# Antibody Fv designs against a Vibrio antibiotic biosynthesis monooxygenase

Target sequence (possibly one domain of the protein): MDTVTLTGYIIVPSKQLAQVRAAMVRHIQLTRQESGCLSFTISQDQANPQKFYVNESFVDKAAFEFHQSRVKRSYWGRVSQDVERHYKINGLDGDKSNNKDR

Starting Fv (numbered sequentially along each chain, with H: marking heavy-chain residues, L: light-chain residues and no prefix the target's): VH: DVKLQESGGGSVKLGGSLKLSCVVSGFTFGDEWMSWVRQTPEKRLELVAVILYGGSKKYYPDNVKGRFTISRDNAENTLYLQMSSLKSEDTALYYCARLDPDFGPLDYWGQGTSVTVSS VL: DIQLTQSPASLAVSLGQRATISCRASQSVNVFGLSFMHWYQHKPGQPPKLLIKYISTLESGVPARFSGSGSGTDFTLNIHPVEEEDTATYYCQHGDLFRVTFGGGTKLEIK

The structures and effects described here come from a structural model and are plausible but untested predictions.

## Trial 1

With H:D102->S + L:L34->V, the binder was predicted to bind the target far less tightly. In the starting design, H:D102 in CDR-H3 lay against L30 and hydrogen-bonded to the Y75 backbone, while L:L34 in CDR-L1 touched A22 and Y75. The variant could not be placed reliably. Both replacements were shorter and may have fallen short of these partners.

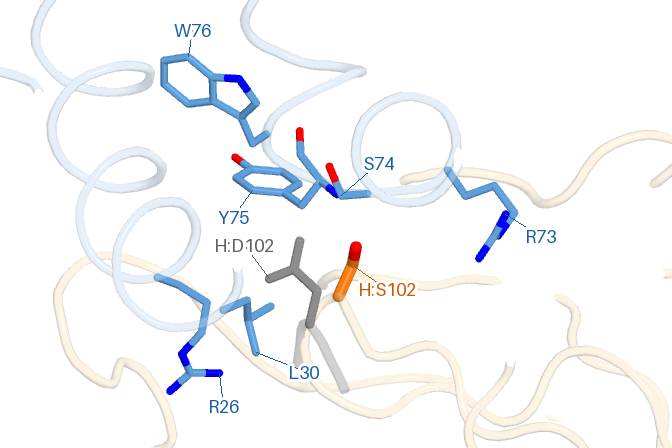
H:D102->S overlaid on the earlier pose near L30 and Y75, with the old side chain gray, the new one orange and target residues blue. In every panel, a dashed line is a polar contact in that particular model; only those that persist from model to model count as bonds in the text.

## Trial 2

Our calculations indicated that L:L34->V + L:D96->Y strongly disfavored complex formation. No dependable pose emerged. Besides shortening the side chain facing A22 and Y75, the pair removed the charge with which L:D96 in CDR-L3 formed a salt bridge to R26. Either change could have been responsible.

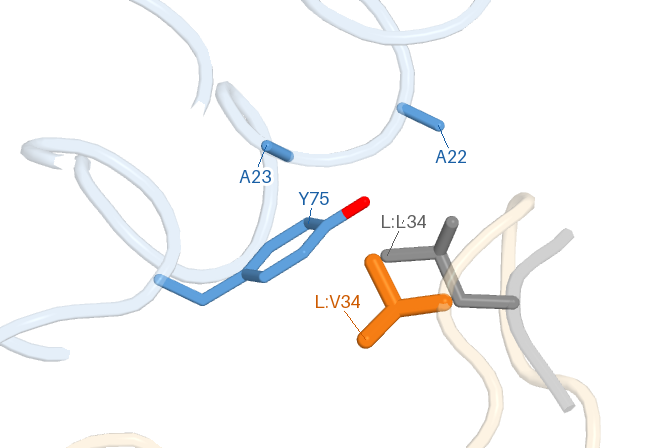
L:L34->V overlaid on the earlier pose beside A22, A23 and Y75.

## Trial 3

Per the model, L:F32->N probably left affinity about unchanged. The CDR-L1 phenylalanine had rested against V25 and R26 on a target helix, whereas asparagine reached only V25. The ring's contact with R26 thus seemed dispensable. The starting design was retained.

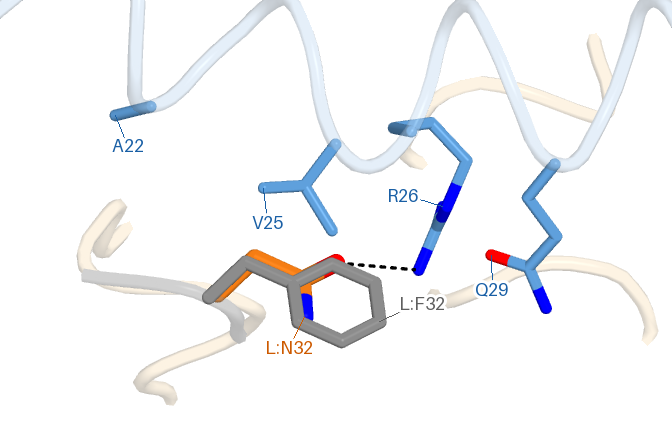
L:F32->N with A22, V25, R26 and Q29.

## Trial 4

With H:G54->D, the binder was predicted to bind more tightly, and this became the best design so far. Glycine at this CDR-H2 position had made no lasting contact. Aspartate grazed S35 in a target loop, and H:D102 gained contact with Y75. A small carboxylate can suit a serine hydroxyl, although so light a touch only partly explained the gain.

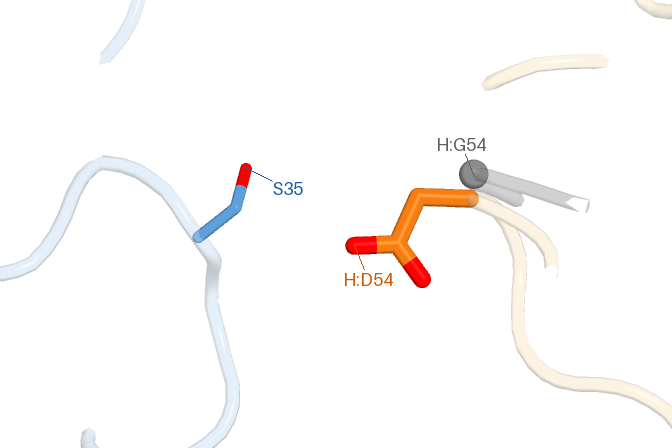
H:G54->D next to S35.

## Trial 5

Our calculations indicated that H:D31->P + H:Y53->E disfavored complex formation. Proline preserved the CDR-H1 contact with F66. H:Y53 had also leaned on F66 and hydrogen-bonded to the backbone of Q33, E34 and S35, but glutamate kept only the bond to S35. Those losses were a plausible cause, though proline may also have constrained its loop.

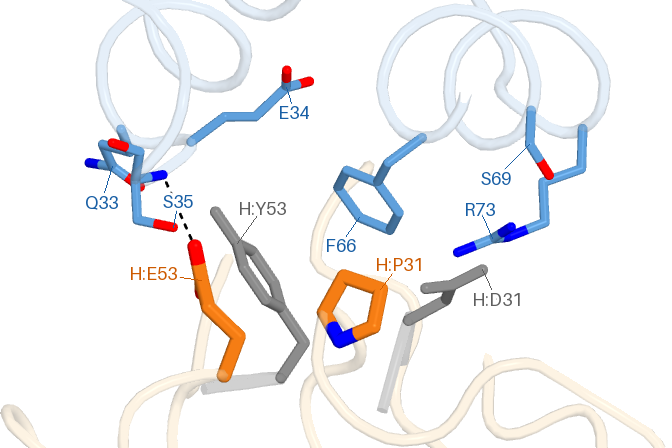
H:D31->P + H:Y53->E with Q33, E34, S35 and F66.

## Trial 6

Per the model, H:P105->S + L:F36->W probably boosted affinity greatly, and both were carried forward. Position H:105 in CDR-H3 had no persistent target contact before or after, and tryptophan in CDR-L1 gave up the phenylalanine's contact with Y75.

Elsewhere, H:D31 left F66 and took over the R73 salt bridge from H:E32, H:W33 met L30, and H:Y53 lost its bond to the S35 backbone. The benefit may have been indirect, through reshaped loops, and could not be assigned to either mutation.

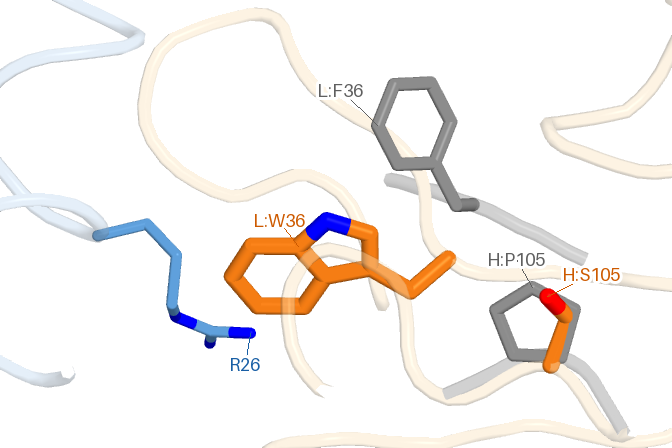
H:P105->S + L:F36->W with R26, the old binder overlaid on the new pose.

## Trial 7

With H:Y53->M + L:D96->E + L:F98->R, the binder was expected to bind much less tightly. Methionine still met F66, arginine skimmed Q33 as phenylalanine had, and H:D102 picked up S74. The clearest loss was the R26 salt bridge, which dwindled to a faint contact. Glutamate kept the charge, so its extra length may have spoiled the geometry. The added arginine might also have been unwelcome near R26.

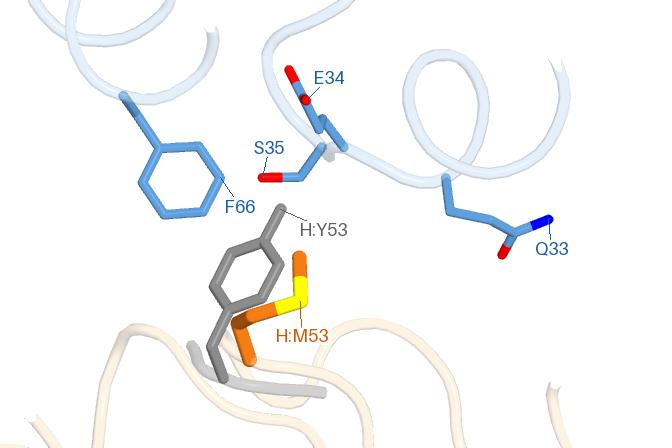
H:Y53->M with Q33, E34, S35 and F66.

## Trial 8

Our calculations indicated that H:Y53->H was roughly neutral toward complex formation. Histidine sat against F66 as tyrosine had, suggesting that a smaller polar ring could serve in this pose. The best design so far kept its tyrosine.

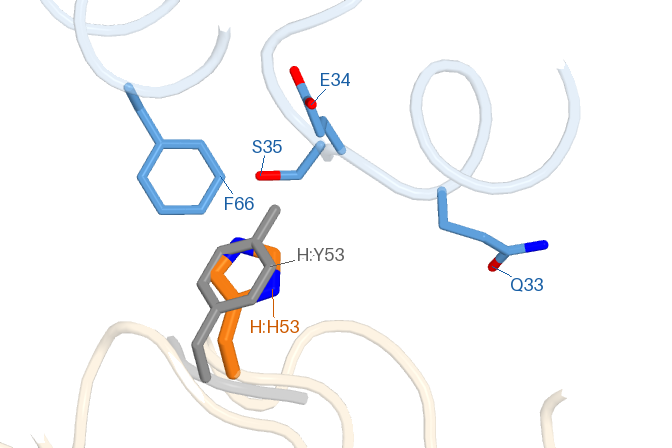
H:Y53->H with Q33, E34, S35 and F66.

## Trial 9

Per the model, H:D31->S + H:D102->N + L:L97->I probably lowered affinity sharply. Serine only brushed F66 and R73, and the R73 salt bridge reverted to H:E32. H:D102 had bonded to R26 through its own backbone and engaged Y75, including its backbone. Asparagine instead bonded to R70 and touched S74. Isoleucine in CDR-L3 kept Q29 and L30 but lost R26.

H:Y53 regained its S35 bond, evidently without compensating. Removing two negative charges from an arginine-rich site may have been costly, but no mutation was isolated.

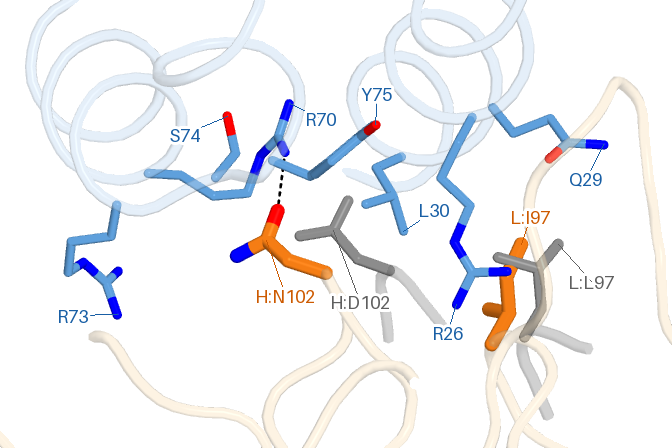
H:D102->N + L:L97->I with R26, Q29, L30, R70, S74 and Y75.

## Trial 10

With H:G30->S + H:P101->I + L:L34->N, the binder was predicted to bind more tightly, and all three joined the best design so far. Serine in CDR-H1 added a glancing contact with F66. Isoleucine in CDR-H3 preserved proline's contact with L30 and its backbone bond to R26. Asparagine traded a slight touch on Y75 for slight ones on A22 and R26.

H:Y53 bonded to the S35 backbone again and H:D102 reached S74, while H:W33 left L30. The gain may have come from several small adjustments together.

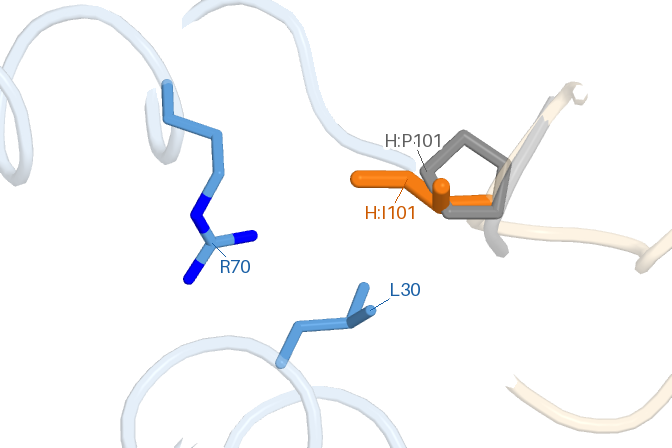
H:P101->I with L30 and R70.

## Trial 11

Our calculations indicated that H:Y53->F + L:F98->N heavily disfavored complex formation. The model found no convincing placement. H:Y53 had lain against E34 and F66 and bonded to the S35 backbone, which phenylalanine has no hydroxyl to do. L:F98 had only grazed Q33, but its ring may have supported neighboring binder loops, so the hydroxyl could not be singled out.

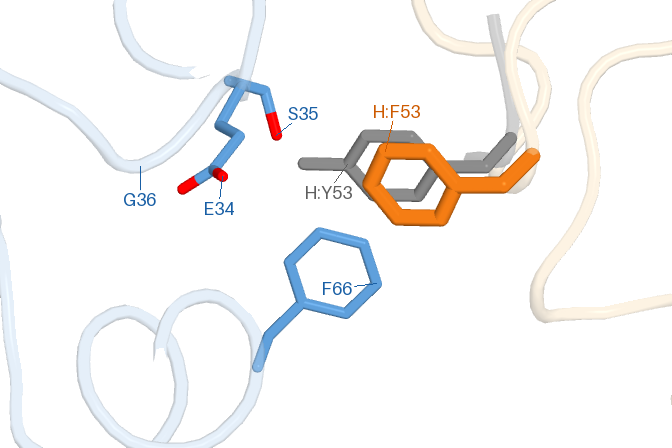
H:Y53->F with E34, S35, G36 and F66.

## Trial 12

Per the model, H:D31->Y + L:F32->N + L:F98->N probably reduced affinity severely. Tyrosine stayed against R73 without the salt bridge, L:N32 kept V25, and L:N98 lost touch with Q33. H:K57 lost its bond to the Q33 backbone, while H:Y59 bonded to Q33 and L:L97 reached L30. Since L:F32->N had been neutral earlier, the missing charge at H:31 and ring at L:98 were the likelier causes.

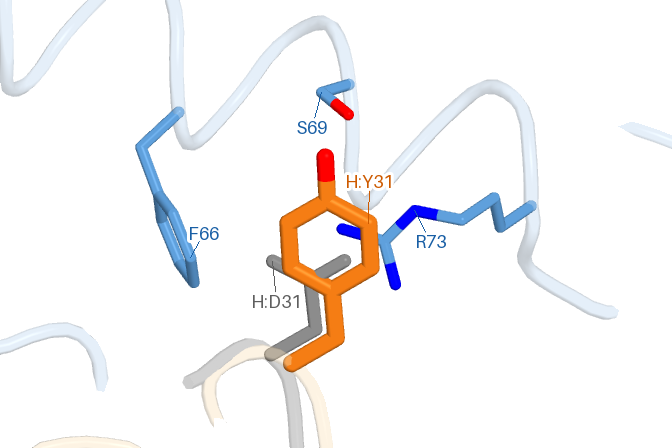
H:D31->Y with F66, S69 and R73.

## Trial 13

With L:F32->L + L:N34->L, the binder was expected to bind about as tightly, and neither was adopted. L:L32 met A22 in place of V25, and L:L34 settled against A22 where asparagine had only skimmed A22 and R26. This stretch of helix seemed to accept several arrangements of CDR-L1.

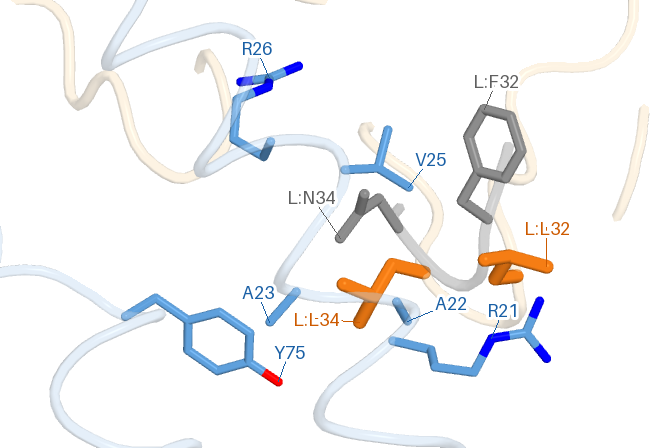
L:F32->L + L:N34->L with A22, V25, R26 and Y75.

## Trial 14

Our calculations indicated that H:W33->F + H:L52->T + H:D54->W strongly disfavored complex formation, leaving no trustworthy pose. H:W33 in CDR-H1 had rested against Q33, H:L52 in CDR-H2 had brushed Q33 and S35, and H:D54 by now hydrogen-bonded to S35. Shrinking the first two while putting a bulky ring at the third may have ruined the fit around this target loop.

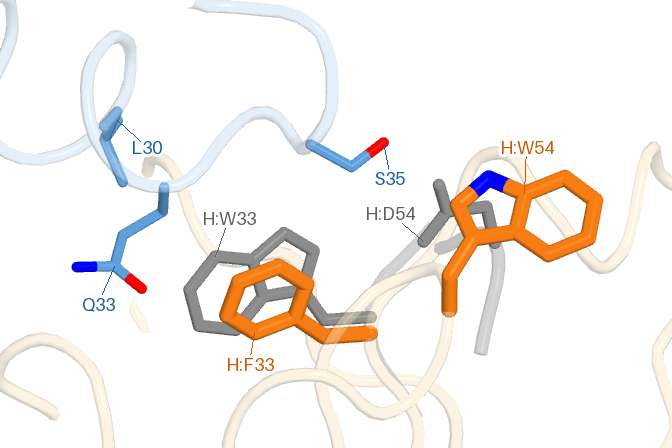
H:W33->F + H:D54->W with L30, Q33 and S35.

## Trial 15

Per the model, H:W33->N + H:D54->N probably cut affinity drastically. Again the binder had no reliable placement. Asparagine at H:54 could in principle still bond to S35, whereas at H:33 it offered far less surface to Q33. That pointed tentatively to the tryptophan, though the aspartate's charge may also have mattered.

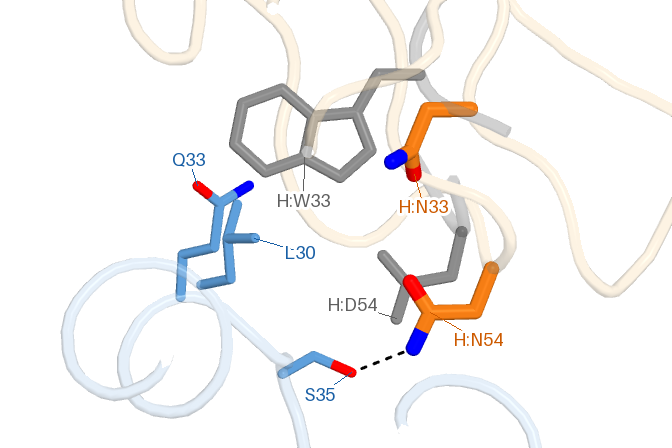
H:W33->N + H:D54->N with L30, Q33 and S35.

## Trial 16

With L:D96->Y, the binder was predicted to bind far less tightly. This mutation alone was enough to leave the pose unresolved, so it might also have accounted for trial 2. Tyrosine could not form the salt bridge to R26 and added bulk. Together with the glutamate variant, this suggested that both the charge and short reach of aspartate mattered.

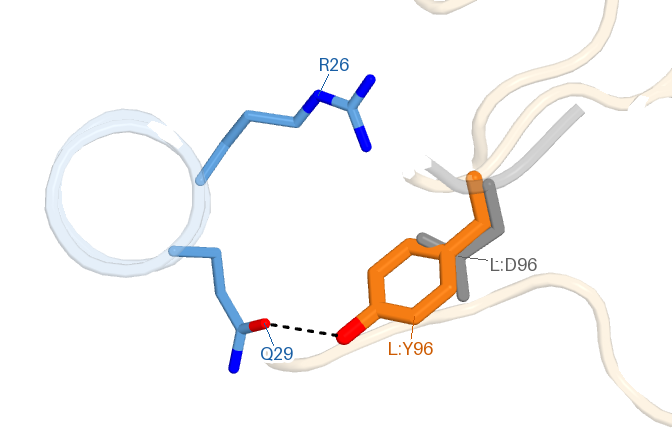
L:D96->Y with R26 and Q29.

## Trial 17

Our calculations indicated that L:N34->Y + L:L97->V disfavored complex formation. Tyrosine left R26 and spread across A18, Q19 and A22. Valine kept Q29 but exchanged R26 for Q33. L:V31 gained A22 and V25, and H:L52 closed in on Q33, yet the L:D96 salt bridge disappeared. The new contacts apparently could not offset a looser hold on R26.

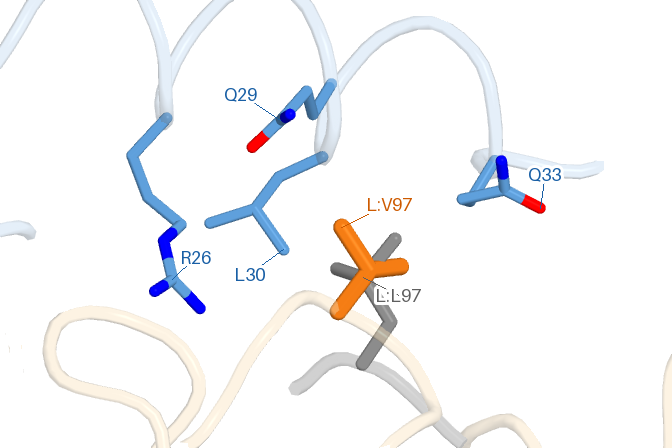
L:L97->V with R26, Q29, L30 and Q33.

## Trial 18

Per the model, H:Y53->L + H:D54->Y + H:K57->T probably lowered affinity greatly. No credible pose remained. These CDR-H2 residues had supplied hydrogen bonds from H:Y53 to the S35 backbone, H:D54 to S35, and H:K57 to the side chain and backbone of Q33. Disturbing them together, along with the ring against E34 and F66, likely undid this part of the interface.

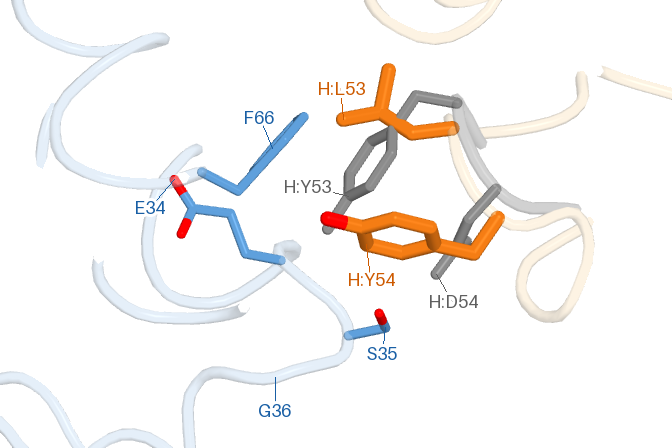
H:Y53->L + H:D54->Y overlaid on the earlier pose with E34, S35, G36 and F66.

## The best design and what the predictions favor

The best design overall came from trial 10 and carried H:G30->S + H:G54->D + H:P101->I + H:P105->S + L:L34->N + L:F36->W. It was predicted to bind far more tightly than the starting design, with a confidently modelled interface.

Final sequence: VH: DVKLQESGGGSVKLGGSLKLSCVVSGFTFSDEWMSWVRQTPEKRLELVAVILYDGSKKYYPDNVKGRFTISRDNAENTLYLQMSSLKSEDTALYYCARLDIDFGSLDYWGQGTSVTVSS VL: DIQLTQSPASLAVSLGQRATISCRASQSVNVFGNSWMHWYQHKPGQPPKLLIKYISTLESGVPARFSGSGSGTDFTLNIHPVEEEDTATYYCQHGDLFRVTFGGGTKLEIK

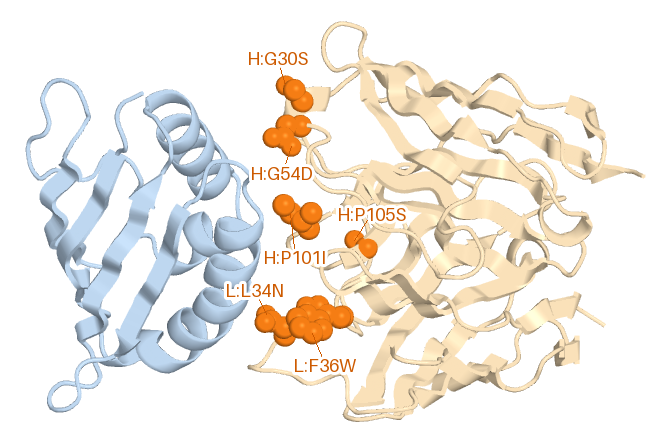
The final complex, with the target pale blue, the binder pale orange and side chains that differ from the start as orange spheres.

The predictions favored short acidic side chains at the target's arginines. The firmest evidence was for L:D96 opposite R26, with H:D31 opposite R73 supported only by combined mutations. R26 was also held by L:L97, L:W36 and the backbones of H:I101 and H:D102. H:D102 further engaged S74 and Y75, while hydrophobic H:I101 and H:F103 covered L30 and Y75, respectively.

Around Q33, E34 and S35, the model favored rings and hydrogen-bonding groups: H:W33 against Q33, H:K57 bonding to it, H:D54 at S35, and H:Y53 spanning the loop and F66. Histidine was tolerated at H:53 in an earlier design. The CDR-L1 positions facing A22 and V25 were more permissive, particularly L:32.

The predictions argued against lengthening or neutralizing L:D96 and against trading R26 contacts for peripheral ones. Combinations that replaced H:D31, H:W33, H:D54, H:D102, L:L97 or L:F98, or put valine at L:34, were also disfavored, though individual contributions remained unresolved. H:S105 and L:W36 are worth keeping together, since the largest predicted gain arrived with that pair.